# Fitting a nanobody to a head-to-tail stopper

The starting design is a nanobody that sits against a Micrococcales head-to-tail stopper, using its three CDR loops and part of its framework. Every structure here is predicted, and every effect on binding is computed from those models rather than measured.

Target: MSDELADFYVHTVTVETHQGTNGYGADVLEAPHILTPPDTGCFVERKRRLVRDKAGEQVVSETTVYTYRDAEPLFTVDSVVTIDGVASRVLTVAVSDSGGLELPDHIAVYLT

Starting design: QVQLVETGGGLVQAGGSLRLSCAASGSLLGYAIMGWFRQAPGKEREFVATIQWSDDSTYYADSVKGRFTISRDNGKNMVYLQMHSLKPEDTAIYYCAALVWRNPKSLLFDAYWGQGTQVTVSS

This is the structural model for those sequences.
């Protein structure tokens, strides 16, 4: 039984998970993790959206990554996501509403 | 309710060309992506090409880059796959597919698939 939404996860991204900042304000990033078909792909949508960051401020997101819910721990705020050689930062992550009984779980990762 | 109907399949000699069409019924509101997938006998269904509804950006499987072009007609709910330089390994059932927002506020998607159209490339 295929996950019909997973058939659309045809893009590859690289994520360097943000773990915090050190005492000098520098980002602490984990080693790159690759999400790539067929096992762990994602869907990249290039669409401007207004989203709220963790401080509650409205900011513009330029790109959204949709992927498996189990990938959520990789995408902390300020994680670096590279798509086609272009790095962006995670603004916020939304989890899909479970109102549909047969829909697969996924997340939306909003990038700068 | 979305329905997808493929046309344009057939028998073609290696090196030839075909153009597949996919007609989508229903409202265009909520479409995120449309595309083409294919399934050869004895193989898993594989991605061929997609086009994003928001900005018409396209993405291709490596095996078809430079030979296939996906496009759409905004006024007619149509998506096309122009295939050139066809090879016997392109033989497959080609499926039109769409990912459509059911409720963008809740991030819910519905996936729709056509019935497929056979493409056969003879050597």
């Amino acid at each position: 039984m295929s996950d019909e939404l997973a058939d659309f996860y045809v893009h590859t991204v690289t994520v360097e998970t943000h773990q915090g900042t050190n005492g000098y304000g520098a980002d602490v990033l984990e080693a790159p993790h690759i999400l790539t078909p067929p096992d762990t792909g994602c869907f990249v949508e290039r669409k401007r959206r207004l989203v709220r960051d963790k401080a509650g401020e409205q900011v513009v997101s330029e790109t959204t990554v949709y992927t498996y819910r189990d990938a959520e721990p990789l995408f902390t705020v300020d994680s670096v996501v590279t798509i086609d050689g272009v790095a962006s930062r995670v603004l916020t992550v939304a989890v899909s509403d479970s109102g549909g009984l047969e829909l697969p779980d996924h997340i939306a990762v909003y990038l700068t | 309710q979305v329905q997808l109907v493929e046309t344009g399949g057939g028998l073609v000699q290696a090196g030839g060309s075909l153009r597949l069409s996919c007609a989508a019924s229903g409202s265009l509101l909520g479409y995120a992506i449309m595309g083409w997938f294919r399934q050869a006998p004895g193989k898993e269904r594989e991605f061929v090409a997609t086009i994003q509804w928001s900005d018409d950006s396209t993405y291709y499987a490596d095996s078809v880059k430079g030979r296939f072009t996906i496009s759409r007609d905004n006024g007619k709910n149509m998506v096309y796959l122009q295939m050139h330089s066809l090879k016997p390994e392109d033989t497959a059932i080609y499926y039109c597919a769409a990912l459509v927002w059911r409720n963008p506020k809740s991030l819910l998607f519905d996936a729709y698939w056509g019935q497929g159209t056979q493409v056969t490339v003879s050597s």

Numbering runs sequentially along each chain, without an antibody scheme. Binder I33, F37, A97 and L99 surround target F8, while binder R45 forms a salt bridge with neighbouring target D7. CDR2 hydrogen-bonds to the backbone of a target strand at V44 and R46, and CDR3 covers target L5, Y66 and nearby residues. Each design is made from the best so far, called the incumbent, and replaces it only by doing better.

## CDR3 and the target's strands

Do T to V at position 50 and F to Y at position 109 push predicted affinity up or down? Down. Binder V50 only grazes target V10. Binder Y109 keeps target L5 and Y66, adds F43 and hydrogen-bonds to Y66, so the contacts do not explain the decline.

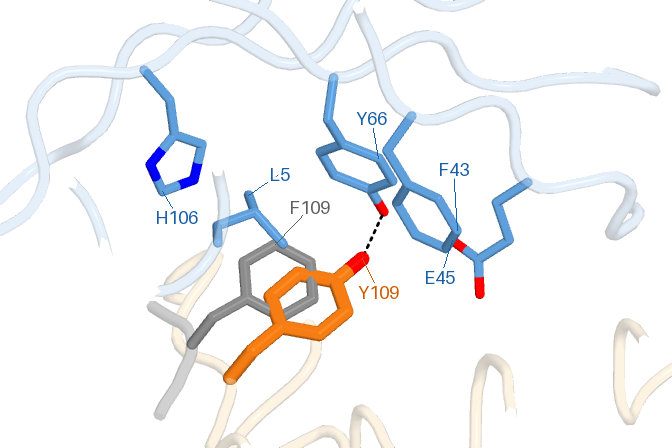
F to Y at position 109 near target L5, F43 and Y66, with the old side chain gray, the new one orange and target residues blue. The close-ups each come from a single predicted structure, whose polar contacts are dashed; the description keeps to bonds found in a majority of the models.

With Q to M at position 52 and A to V at position 97, is the modelled complex more or less stable? Far less stable, with no reliable placement. Methionine cannot reproduce glutamine's side-chain hydrogen bonds to the backbone of target V44 and R46, and valine may crowd target F8. Either could be responsible.

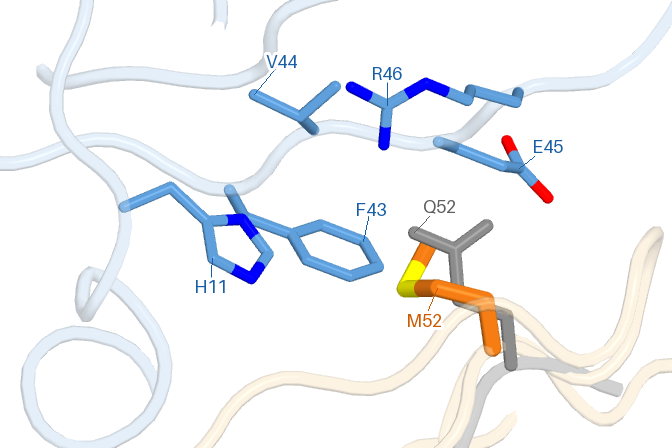
Q to M at position 52 near target F43, V44 and R46.

Would a design with I to Q at position 33, S to R at position 54 and L to Y at position 107 beat the incumbent? Probably not; it is predicted to fall short. Binder Q33 gains a hydrogen bond to target F8's backbone but loses F43. The hydrogen bonds from binder position 54 to target R46 and from 107 to target H106 disappear.

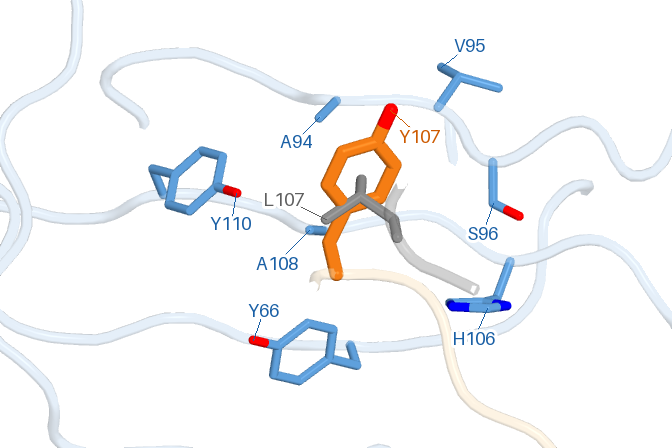
L to Y at position 107 near target A94, S96, H106 and A108.

Which way do A to P at position 32, T to A at position 50 and L to G at position 108 move expected affinity? Sharply down, leaving no convincing pose. The original residues offer little beyond binder L108 brushing target D97, so proline or glycine may instead be disturbing loop shape.

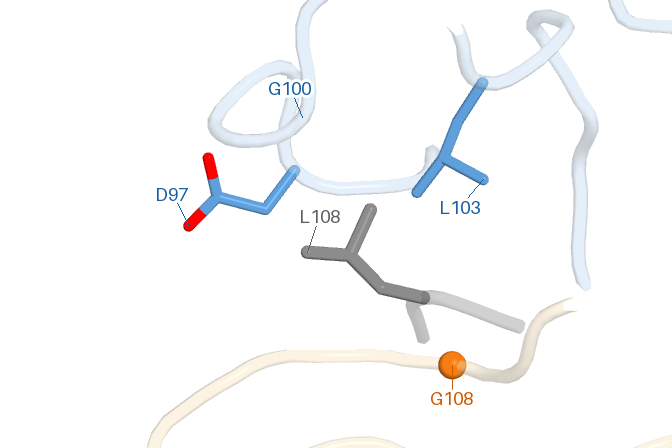
L to G at position 108, overlaid on the incumbent's pose near target D97, G100 and L103.

If Q to N at position 52 and L to Y at position 107 go in, is the predicted complex more or less stable? Less stable. The shorter binder N52 bonds to target V44's backbone but no longer to R46. Binder Y107 finds target R49, Y66 and Y110, yet elsewhere binder F37 loses target F8 and binder Y59 loses target V10.

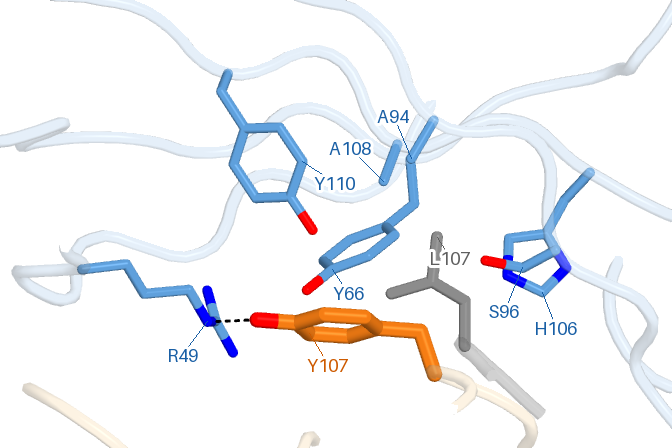
L to Y at position 107 near target R49, Y66 and Y110.

## Around target F8 and the strand edge

Assuming L to S at position 99 is built, would it outbind the incumbent? Probably not; it is predicted to fall far short, without a dependable pose. Binder L99 nestles against target L5, F8 and F43, a hydrophobic cluster that small, polar serine probably cannot fill.

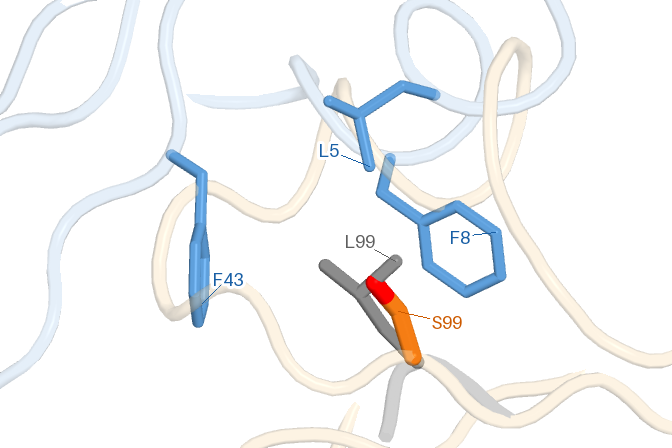
L to S at position 99, overlaid on the incumbent's pose near target L5, F8 and F43.

Would you expect S to M at position 54 to raise or lower computed affinity? It lowers it. Methionine stays against target K47 but lacks the hydroxyl that bonds to target R46's backbone, a plausible cost in this design.

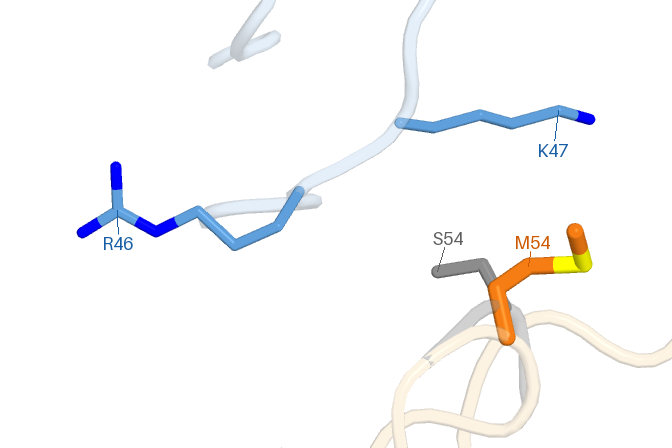
S to M at position 54 near target R46 and K47.

Does I to V at position 33 make the modelled complex more or less stable? More stable, and this design becomes the incumbent. Valine, one carbon smaller, touches target F8 and F43 just as isoleucine does. It may fit more comfortably, though the unchanged contacts cannot establish why.

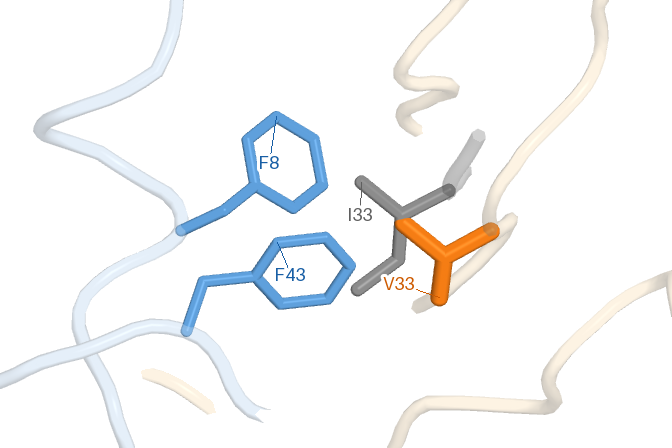
I to V at position 33 near target F8 and F43.

## CDR3 and the interface rim

Would F to L at position 109 beat the incumbent? Probably not; predicted binding is weaker. Here phenylalanine reaches target L5, Y66 and H106, whereas leucine retains only L5. With these neighbours in the loop, the smaller side chain seems to cover too little.

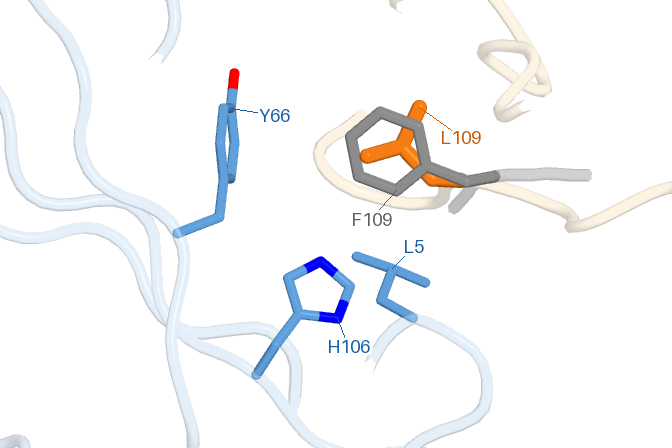
F to L at position 109 near target L5, Y66 and H106.

Do Y to N at position 59, L to V at position 107 and D to Y at position 110 send predicted affinity up or down? Far down, and the binder's placement becomes uncertain. In the incumbent, Y59 rests on target V10 and H11, and L107 on target A94, V95 and S96. Disturbing these may outweigh any relief of repulsion between binder D110 and target E4.

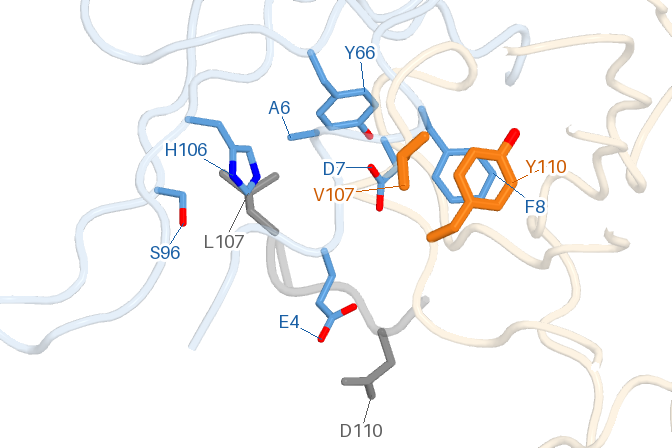
L to V at position 107 and D to Y at position 110, overlaid on the incumbent's pose near target E4, S96 and H106.

With W to Y at position 101 and S to N at position 106, does the computed complex gain or lose stability? It gains, and both mutations carry forward. Binder W101 leans on target Y66, while Y101 hydrogen-bonds to target E45 and K47, charged partners suited to its hydroxyl. Binder position 106 makes no lasting contact either way, but an indirect contribution remains possible.

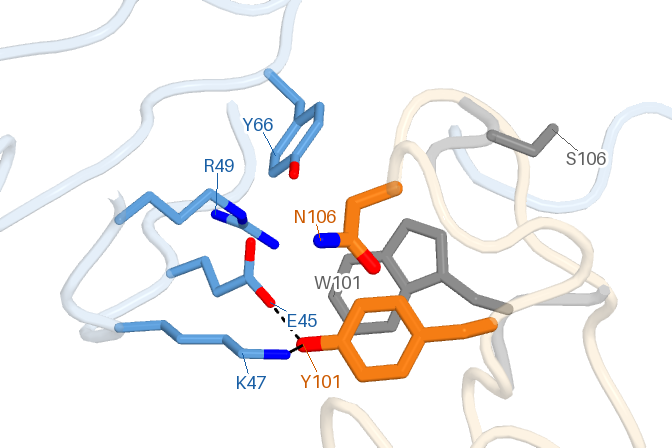
W to Y at position 101 and S to N at position 106, with target E45, K47 and Y66.

If built, would A to P at position 98 with L to K at position 108 outdo the incumbent? Probably not; the prediction is much worse, with no settled arrangement. Binder A98 skims target F8, and binder L108 meets target S96. Proline may distort the backbone beside binder L99, although its effect cannot be separated from lysine's.

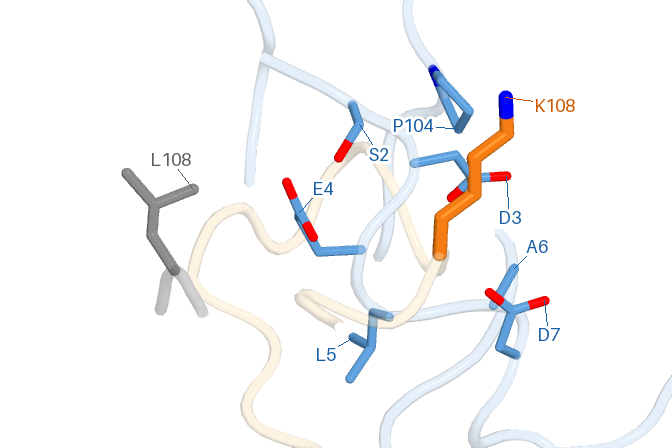
L to K at position 108, overlaid on the incumbent's pose near target D3, E4 and P104.

What is your guess for S to K at position 54 with Y to W at position 59: predicted affinity up or down? Down. Lysine gives up serine's hydrogen bond to target R46 and brings positive charge near target R46 and K47. Tryptophan bonds to target V10's backbone and touches H11 and D84, without rescuing the pair.

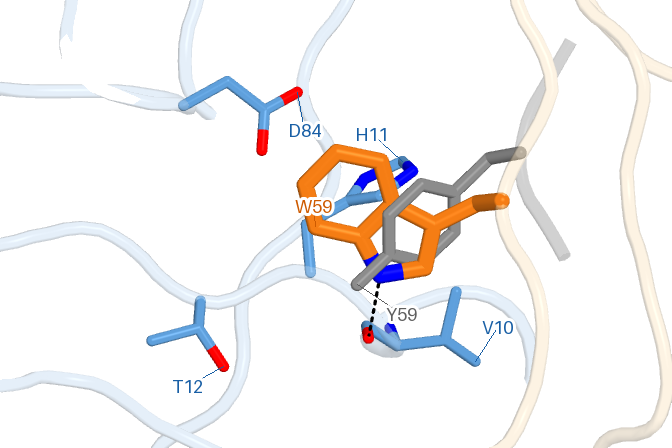
Y to W at position 59 near target V10, H11 and D84.

## Around target L5 and its neighbours

Do D to S at position 55, L to V at position 107 and F to L at position 109 leave the modelled complex more or less stable? More stable, and all three join the incumbent. Binder position 55 still only grazes target R46, but binder V107 settles against target Y110, and binder R102 gains a salt bridge to target E4. Binder L109 now reaches target L5, F43 and Y66, with a backbone hydrogen bond to H106. Since that leucine loses when tried alone in an earlier incumbent, its value appears to depend on its surroundings.

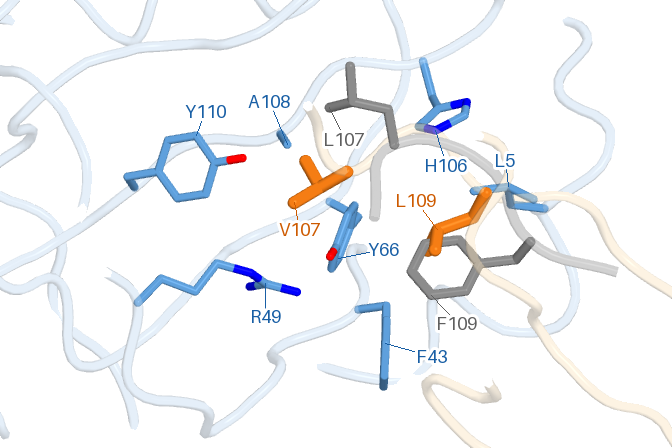
L to V at position 107 and F to L at position 109 near target L5, F43, Y66 and Y110.

Would a design with V to R at position 33, L to N at position 109 and D to V at position 110 bind better than the incumbent? Probably not; it fares far worse in prediction and finds no trustworthy pose. Binder V33 and L109 together cover target L5, F8, F43 and Y66, where charged or polar replacements are probably costly to bury.

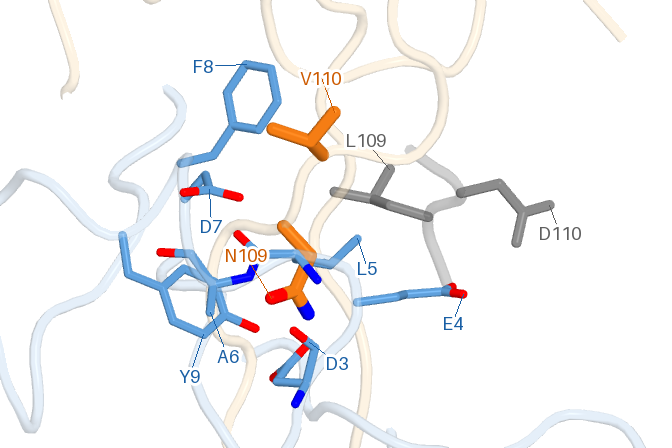
L to N at position 109 and D to V at position 110, overlaid on the incumbent's pose near target E4, L5 and F8.

Does A to W at position 98 push expected affinity up or down? Steeply down, with no clear binding mode. Alanine makes only glancing contact with target F8, and bulky tryptophan may displace the binder residues around it.

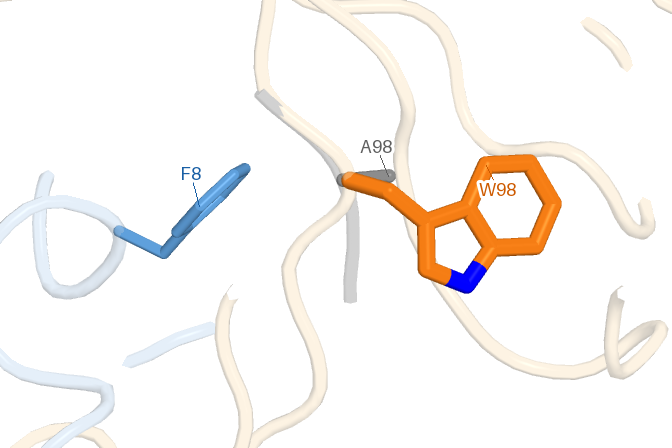
A to W at position 98, overlaid on the incumbent's pose near target F8.

With S to D at position 55, L to N at position 99 and R to S at position 102, is the predicted complex more or less stable? Much less stable, and no reliable pose emerges. Binder S55 scarcely meets the target, but the other mutations remove R102's salt bridges to target E4 and D105 and again put a polar group against target L5, F8 and F43.

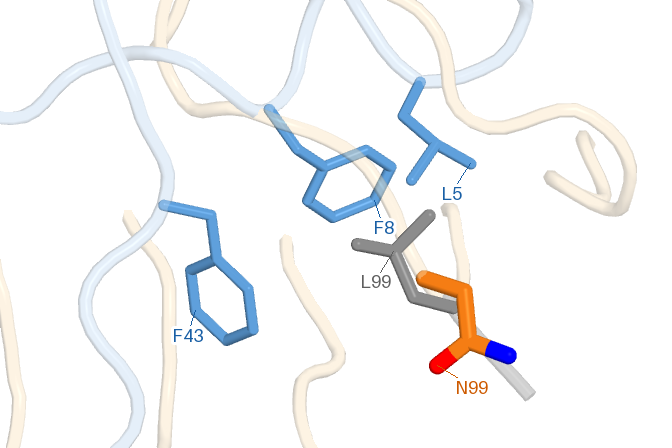
L to N at position 99, overlaid on the incumbent's pose near target L5, F8 and F43.

## The whole interface

The best design carries V33, S55, Y101, N106, V107 and L109. It is predicted to bind far better than the start, with a confidently modelled interface.

Final design: QVQLVETGGGLVQAGGSLRLSCAASGSLLGYAVMGWFRQAPGKEREFVATIQWSSDSTYYADSVKGRFTISRDNGKNMVYLQMHSLKPEDTAIYYCAALVYRNPKNVLLDAYWGQGTQVTVSS

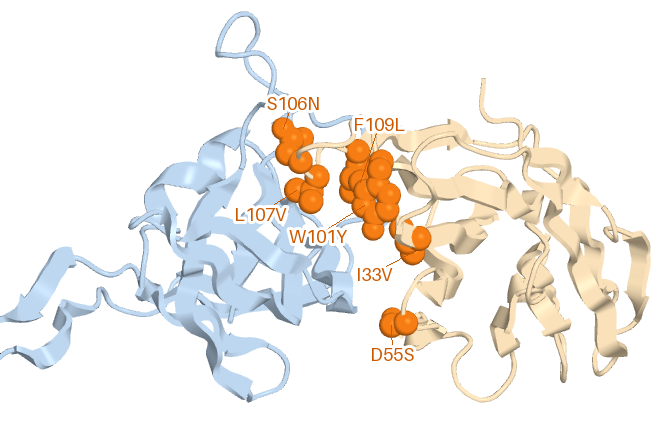
The final complex, with the target pale blue, the binder pale orange and side chains that differ from the start as orange spheres.

The predictions favor hydrophobic cover over target L5, F8 and F43: valine at binder position 33, leucine at 99 and, in the final loop with V107, leucine at 109. Around this core they favor polar partners, with binder Q52 bonding to the strand backbone, Y101 to target E45, K47 and R49, and R102 pairing with target E4 and D105. Binder Y59 stays against target V10 and H11. Framework F37, R45, F47 and W113 also meet the target, but go untested.

The predictions disfavor polar substitutions in the core, long side chains at binder position 54 and bulk at 98. Designs that replace binder Q52 or introduce proline or glycine into the loops also lose, though those mutations are never tested alone.